Biochemist: The target is a sulfurtransferase from Verrucomicrobiae. Every structure and every binding outcome we discuss comes from a prediction model; none has been measured in an assay.
Target sequence: MKKIIALIAVIFAVNVQAGEYPDISIADLEKAIKSGKVAIIDVNGKNSYTKRGHIPGAVSFSNKDALAKQLSKVGKDTLVVAYCGSSRCSAYKRGASAAEALGYKNVKHLSAGIAGWIKAGKKVAKK
Starting nanobody sequence: QVQLVESGGGLVQAGDSLRLSCAASGRTFSAYAYGWFRQALGKEREFVAVILGNGDRTYYTDSVKGRFTISRDNAKNTVYLQMNSLKPEDTAVYYCARIDIYSGLSYTSPESVDYWGQGTQVTVSS

The predicted pose of the binder on its target:
Amino acid sequence: MKKIIALIAVIFAVNVQAGEYPDISIADLEKAIKSGKVAIIDVNGKNSYTKRGHIPGAVSFSNKDALAKQLSKVGKDTLVVAYCGSSRCSAYKRGASAAEALGYKNVKHLSAGIAGWIKAGKKVAKK
Amino acid sequence: QVQLVESGGGLVQAGDSLRLSCAASGRTFSAYAYGWFRQALGKEREFVAVILGNGDRTYYTDSVKGRFTISRDNAKNTVYLQMNSLKPEDTAVYYCARIDIYSGLSYTSPESVDYWGQGTQVTVSS
Repeated sequence: MKKIIALIAVIFAVNVQAGEYPDISIADLEKAIKSGKVAIIDVNGKNSYTKRGHIPGAVSFSNKDALAKQLSKVGKDTLVVAYCGSSRCSAYKRGASAAEALGYKNVKHLSAGIAGWIKAGKKVAKK
Repeated sequence: QVQLVESGGGLVQAGDSLRLSCAASGRTFSAYAYGWFRQALGKEREFVAVILGNGDRTYYTDSVKGRFTISRDNAKNTVYLQMNSLKPEDTAVYYCARIDIYSGLSYTSPESVDYWGQGTQVTVSS
């Protein structure tokens, strides 16, 4: 006789807008990295982050404490870029929506993902 | 490792106002959402309000909409709950909560909370 009545509460919280996030090119992301004016979120999981590699300066979404530290160091107008594997992957939205929920106003995704980054011949970090 | 310390509770009459404060320790305040939950005697802890990072997005349980306002001051690492037009039904222990926005759980669910305050009693007499 115990019914599950959790549906309404989920609607309130889950509808913290996971909207469209403008794309950023690899070239523009590289410029932002060189200037130091970007926070970058890798949404590929720990194995990909350490073995395939990640964009230099990116923090894994799997590492809550490191991500919180990165985001707390920057102002709310700072560019935040989330990415996952490739243009077919939508997992980046979890990282982008977390940044948006924290009030970061300039959130973009790198649709090329880590695969596109590597295909373009760009360096990766693995640590 | 994070401490949340509530203040401002007390005994008031129906129709009165109270303002709760929650001081959060640590250097990552701006990287989390914060909320208030409450627990009336004999009941489960229930969601009251949540505020996201910059204060632009707030959510309230239906019974407090229009009467309660959550706010935050990132420079002071402090969360507030302004409670107006208090009713006897608002009598509860009020808990400040840090919401783990990285968990993927609903922001209104107690399971999304990774740190709780000690609670402050609010009693509203008729």
The starting nanobody is our first parent sequence. Take the mutant S30A + Y102M, with one swap in CDR1 and one in CDR3. Could you say whether the binder attaches to the target better than before?

Structural biologist: No, it is predicted to attach less well, so the parent sequence stays. In the parent, Y102 lies against the target's F61, K64, L67 and A98, while S30 has only marginal contact. The model finds no reliable placement for the mutant. Methionine is nonpolar but lacks tyrosine's aromatic ring, which may matter here, though S30A could contribute.

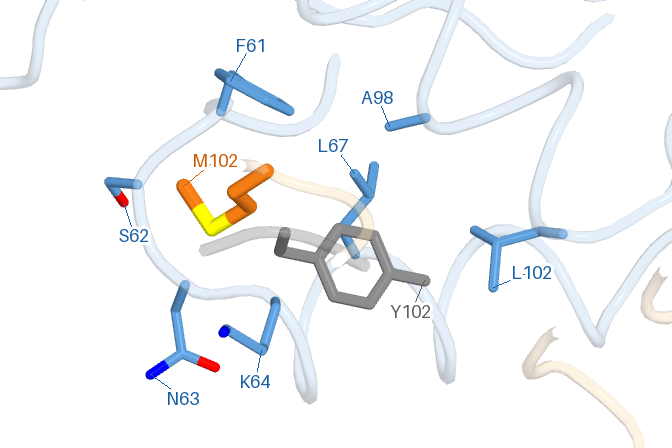
Y102M, with the old side chain in gray, the new one in orange and target residues in blue, including F61, K64, L67 and A98. Throughout, dashed lines are the polar contacts of just the one model drawn; only those that persist from model to model count as bonds in the text.

Biochemist: Next is G53K + Y107V, in CDR2 and CDR3. Does it give better affinity for the target than the parent sequence has?

Structural biologist: No, much poorer affinity is predicted, and the parent is kept. G53 shares a backbone-to-backbone hydrogen bond with the target's A101, and Y107 lightly touches the same residue. Neither contact can be placed with confidence in the mutant. Lysine brings bulk and charge where glycine has no side chain, a plausible cause, but the swaps were not separated.

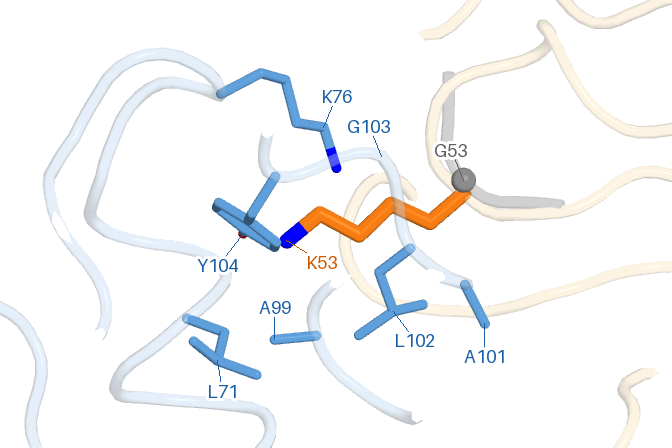
G53K laid onto the earlier design's pose, near target residues A101, L102 and G103.

Biochemist: Explain what A31S + G53D + I101M does to binding.

Structural biologist: It is predicted to impair binding badly, so the parent carries on. Before the swaps, A31 rests on the target's A68, I101 on its L102, and G53 bonds to A101 through the backbone. Afterwards the model commits to no pose. Aspartate, like lysine, adds a charged side chain at 53, which may be unwelcome, but three swaps arrived together.

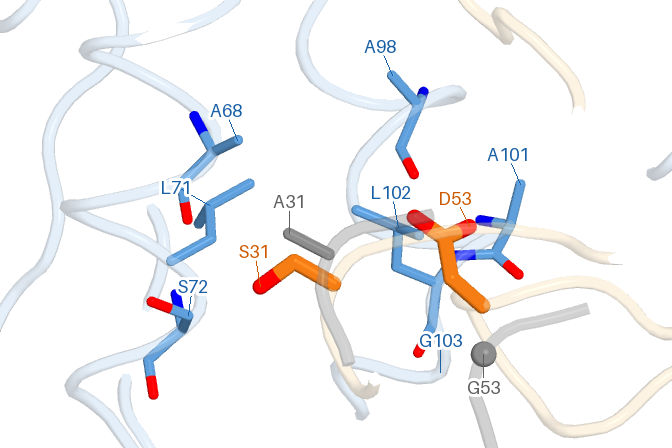
G53D and A31S laid onto the earlier design's pose, near target residues A68, A101 and L102.

Biochemist: Now Y32T + Y107H, in CDR1 and CDR3. Does the binder attach better?

Structural biologist: No, it is expected to attach far less well, and the parent is unchanged. Y32 covers the target's A68, and Y107 grazes A101. With threonine and histidine there, the predicted complex becomes unreliable. Both swaps give up a tyrosine for a smaller side chain, so lost contact area is a reasonable guess, without showing which loss matters more.

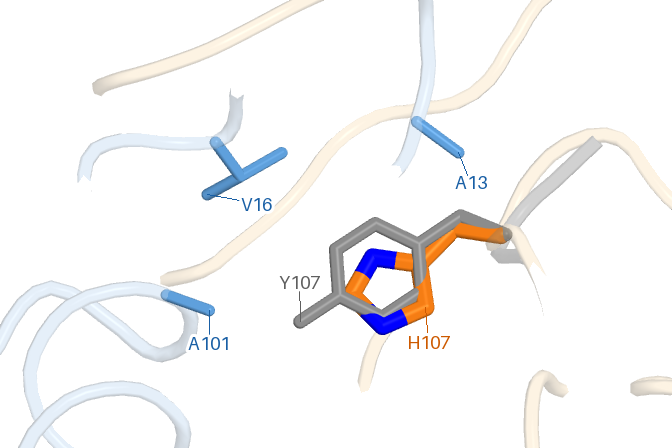
Y107H laid onto the earlier design's pose, near target residues A13, V16 and A101.

Biochemist: What about D100N + Y102F, both in CDR3? Is the affinity better?

Structural biologist: No, the computed affinity is much poorer, and the parent stays. D100 forms a salt bridge with the target's K64, while Y102 lies over F61, K64, L67 and A98. The mutant has no trustworthy pose. Asparagine is neutral, so it cannot keep that salt bridge; phenylalanine keeps the ring but loses the hydroxyl. Either change could contribute.

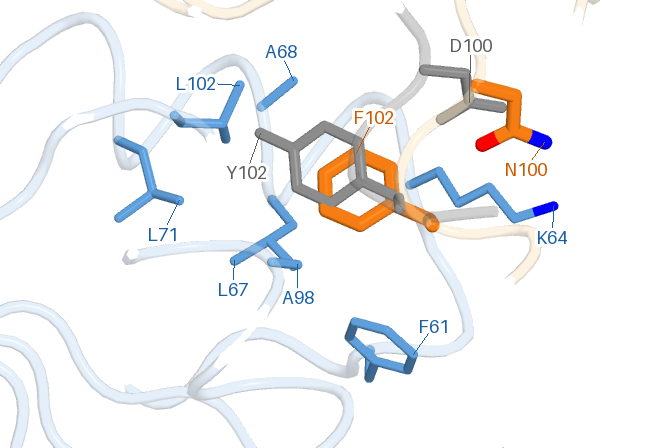
Y102F and D100N, near target residues F61, K64, L67 and A98.

Biochemist: Explain the effect of A31F + L52F + Y102F, which puts a phenylalanine in each CDR.

Structural biologist: Binding is predicted to be strongly impaired, so the parent is retained. A31 sits on the target's A68, L52 on A101, and Y102 on the patch around K64 and L67. None of these contacts survives in a confident model. Phenylalanine is much larger than alanine, so crowding at 31 is possible, but the trial cannot single it out.

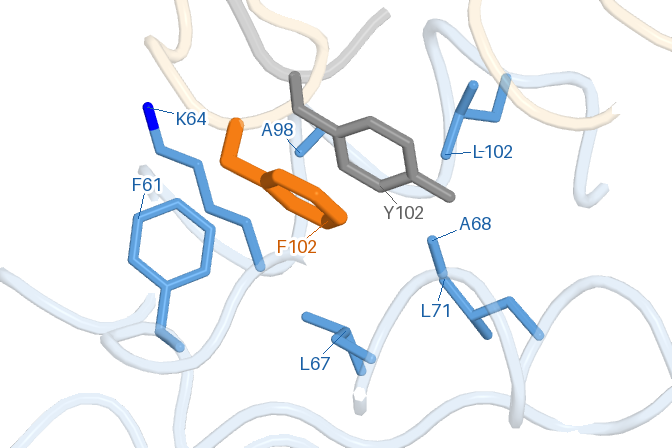
Y102F, near target residues F61, K64, L67 and A98.

Biochemist: Then T28S + L52Y + D114Q. Does this mutant attach better than the parent sequence?

Structural biologist: No, the prediction is much weaker attachment, and the parent remains. T28 touches the target's A68, L52 touches A101, and D114 makes a salt bridge with K64. The mutant's pose is too uncertain to say what replaces them. Glutamine has no charge to pair with K64, one likely cost among three changes.

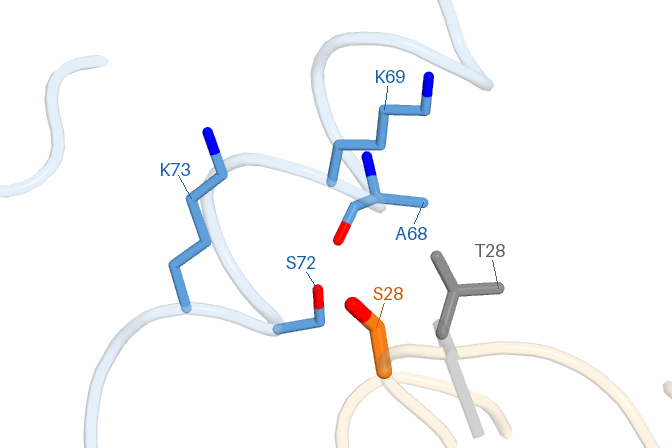
T28S laid onto the earlier design's pose, near target residues A68, K69, S72 and K73.

Biochemist: Consider A31V + Y102W + S112G. Better affinity?

Structural biologist: No, poorer affinity is predicted, and the parent is kept. A31 contacts the target's A68 and Y102 covers F61, K64, L67 and A98, whereas S112 has no lasting contact with the target. No dependable pose emerges for the mutant. Valine and tryptophan both add nonpolar surface, so the old contacts do not explain the drop.

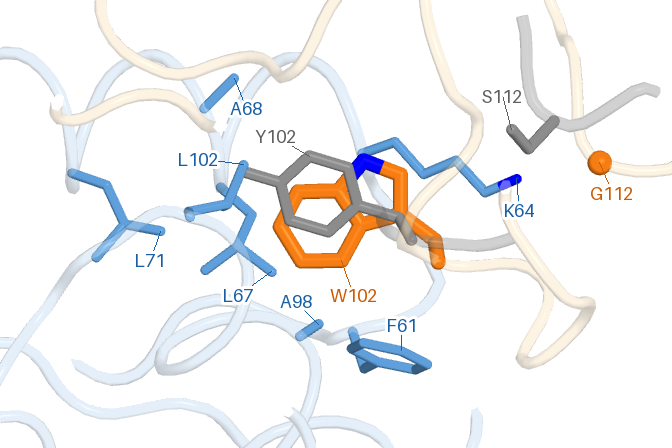
Y102W and S112G, near target residues F61, K64, L67 and A98.

Biochemist: Explain what S30L + L52I + D114E does to binding.

Structural biologist: It is predicted to impair binding, and the parent is not replaced. S30 is at the edge of the interface, L52 meets the target's A101, and D114 pairs with K64. These are mild swaps: isoleucine is still nonpolar and glutamate still negative. Even so, the model loses confidence in the pose, and the contacts do not tell us why.

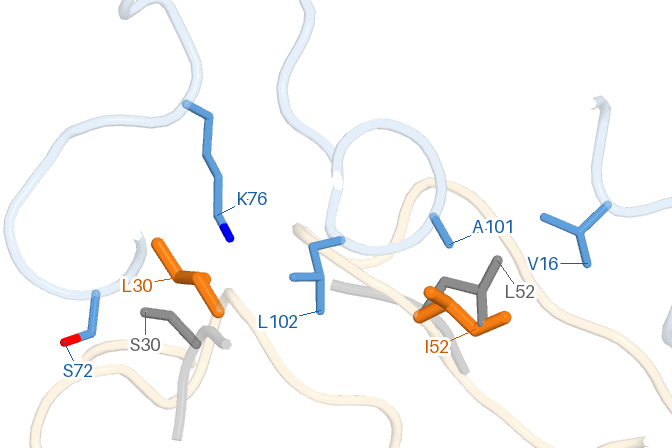
L52I and S30L laid onto the earlier design's pose, near target residues S72, K76, A101 and L102.

Biochemist: Next, I101S + Y107W in CDR3. Does the binder attach better?

Structural biologist: No, far weaker attachment is predicted, so the parent stays. I101 rests on the target's L102, and Y107 brushes A101. In the mutant neither has a reliable position. Serine is small and polar, a poor match for leucine, which probably hurts, though the tryptophan may contribute too.

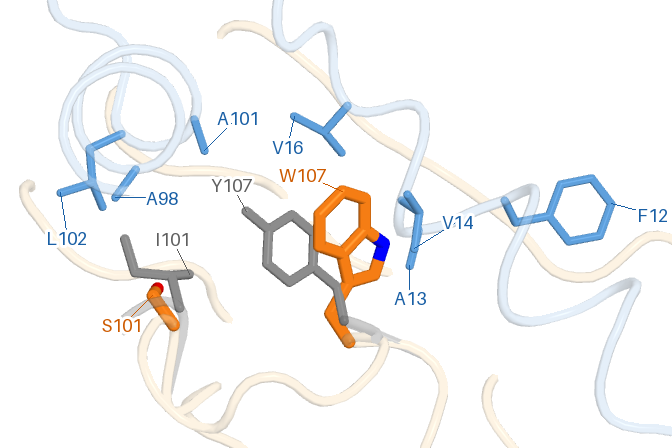
Y107W and I101S laid onto the earlier design's pose, near target residues V16, A98, A101 and L102.

Biochemist: Now Y32R + T108G, in CDR1 and CDR3. Is the affinity better than the parent's?

Structural biologist: Yes, better affinity is predicted, and this mutant becomes the parent sequence. Y32 touched the target's A68; R32 keeps that contact and adds a salt bridge with D65, a natural pairing of opposite charges. T108 gives up only a faint touch on A9. The pose also shifts: A31 gains L71 and S72, Y102 gains L102, and D114 loses its salt bridge with K64. The gain therefore cannot be assigned to R32 alone.

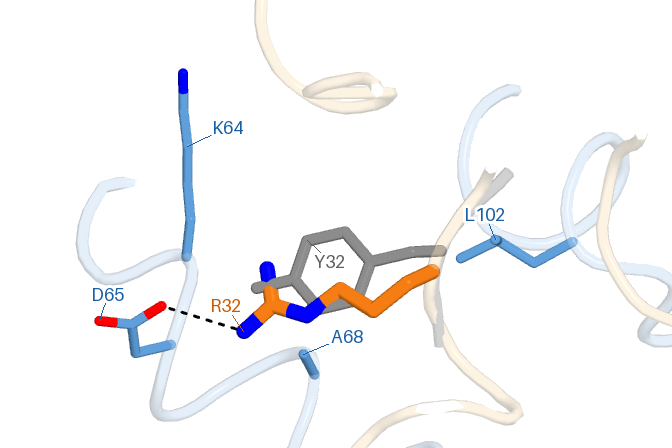
Y32R, near target residues K64, D65, A68 and L102.

Biochemist: On that parent, explain the effect of A31V + R32Y + Y102W.

Structural biologist: Binding is predicted to be badly impaired, and the parent with R32 and G108 holds. R32 pairs with the target's D65, A31 touches A68, L71 and S72, and Y102 spans F61 to L102. The mutant has no settled pose. Tyrosine cannot replace arginine's positive charge, which may cost something, but the other two swaps cloud the picture.

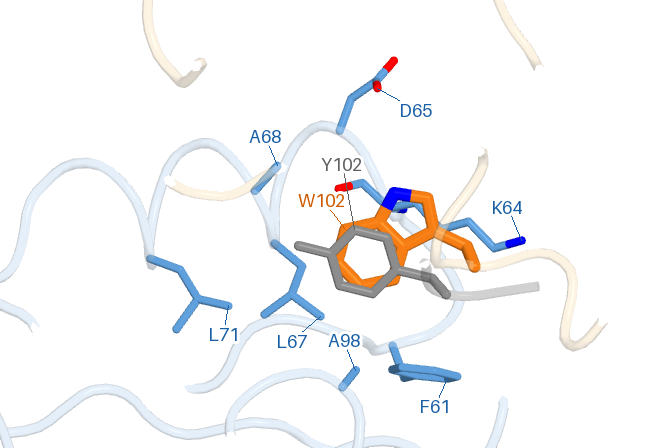
Y102W laid onto the earlier design's pose, near target residues F61, K64, D65 and L67.

Biochemist: And S30I + Y102W + G108T, which restores the original threonine at 108? Does it attach better?

Structural biologist: Yes, better attachment is predicted, and this becomes the parent sequence. W102 keeps all of Y102's contacts, adds the target's I41, L71 and G95, and makes a backbone hydrogen bond to R94. I30 keeps its backbone bond to K76 and now covers S72, while T108 reaches I8. Tryptophan's large aromatic surface suits this mostly nonpolar patch, though the three swaps share the credit.

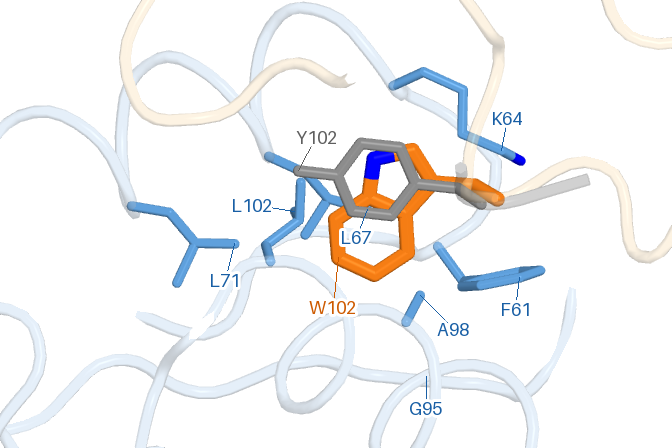
Y102W, with the old binder laid onto the new pose, near target residues F61, K64, L67, L71 and G95.

Biochemist: Take A31V + R32Y + S112A on this new parent. Better affinity?

Structural biologist: No, much poorer affinity is predicted, and the parent stands. A31 contacts the target's A68, L71 and S72, and R32 pairs with D65; S112 touches nothing steadily. The mutant's placement is not credible enough to read. Losing the charge pair with D65 is a possible factor, but not an isolated one.

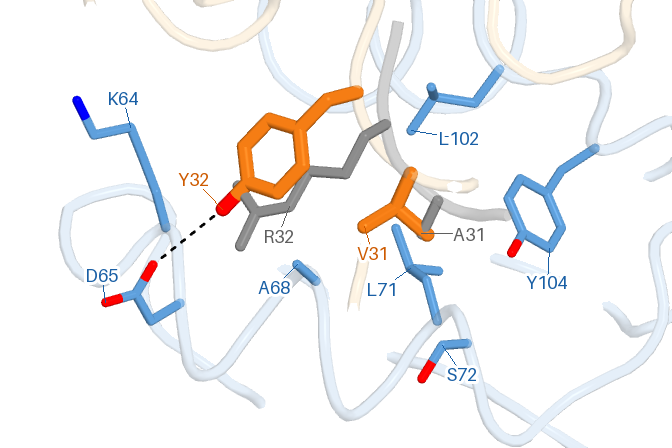
A31V and R32Y, near target residues D65, A68, L71 and S72.

Biochemist: Explain what A31V + A33G + S112A does, with R32 left in place.

Structural biologist: It is predicted to impair binding severely, so the parent is kept. This time the pose is readable. V31 holds the same target contacts as A31, G33 drops a slight touch on L102, and A112, like S112, has no steady contact. The pose moves, though, and I30 loses S72 and its backbone bond to K76, while T28 loses K69. Those losses fit a weaker interface but hardly account for so large a fall.

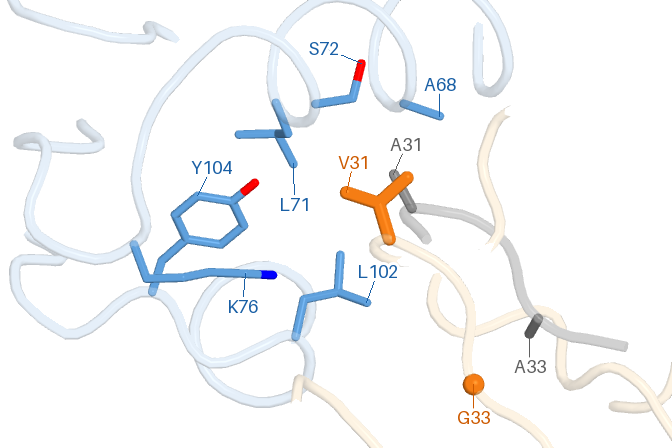
A31V and A33G, near target residues A68, L71, S72, K76 and L102.

Biochemist: Now A31V + R32Y + A33G, all in CDR1. Does the binder attach better?

Structural biologist: Yes, it is predicted to attach better, and this mutant becomes the parent sequence. V31 now lies on the target's K64, L67 and A68, and Y32 on K64. The pose shifts, so T28 reaches K64 and D65, and I30 gains A68. Salt bridges from R32 and R98 to D65 disappear, as does I30's bond to K76. Broader CDR1 contact may outweigh them; the three swaps act together.

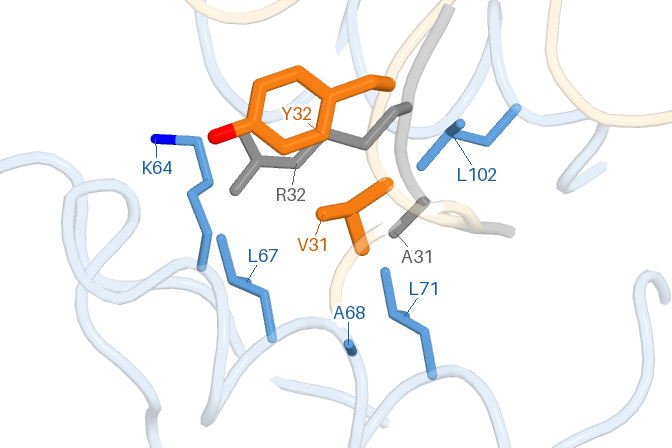
A31V and R32Y, with the old binder laid onto the new pose, near target residues K64, L67, A68 and L71.

Biochemist: Which design finishes best, and what does this target want from a binder?

Structural biologist: That last mutant is the overall best, predicted to be far better than the start. It differs from the start by S30I, A31V, A33G and Y102W.
Final nanobody sequence: QVQLVESGGGLVQAGDSLRLSCAASGRTFIVYGYGWFRQALGKEREFVAVILGNGDRTYYTDSVKGRFTISRDNAKNTVYLQMNSLKPEDTAVYYCARIDIWSGLSYTSPESVDYWGQGTQVTVSS

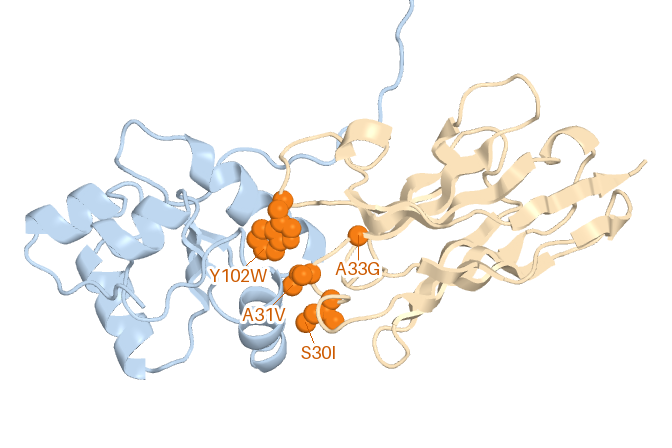
The whole final complex, target pale blue and binder pale orange, with side chains that differ from the start as orange spheres.

Structural biologist: The predictions favor a large aromatic side chain at 102, over the target's F61, K64, L67 and A98. Tryptophan is in the best design, but it also appeared in two failed mutants, so it depends on its partners. Methionine and phenylalanine appeared only in losing mutants.

Beside it, 101 favors isoleucine against A98 and L102; polar serine looks risky. Keep G53 for its backbone bond to A101, since both charged replacements came with large losses. L52 and Y107 also meet A101, and no mutant that changed either one improved.

In CDR1, nonpolar I30 and V31 suit A68 and its neighbors, but V31 succeeded only alongside Y32 and G33. Position 32 accepts tyrosine on K64 or arginine paired with D65, depending on the pose; threonine fared badly in its one combination. The salt bridges to K64 and D65 seem dispensable, as the final interface has none. Finally, leave S112 alone: every mutant that altered it did worse, for reasons the contacts do not show.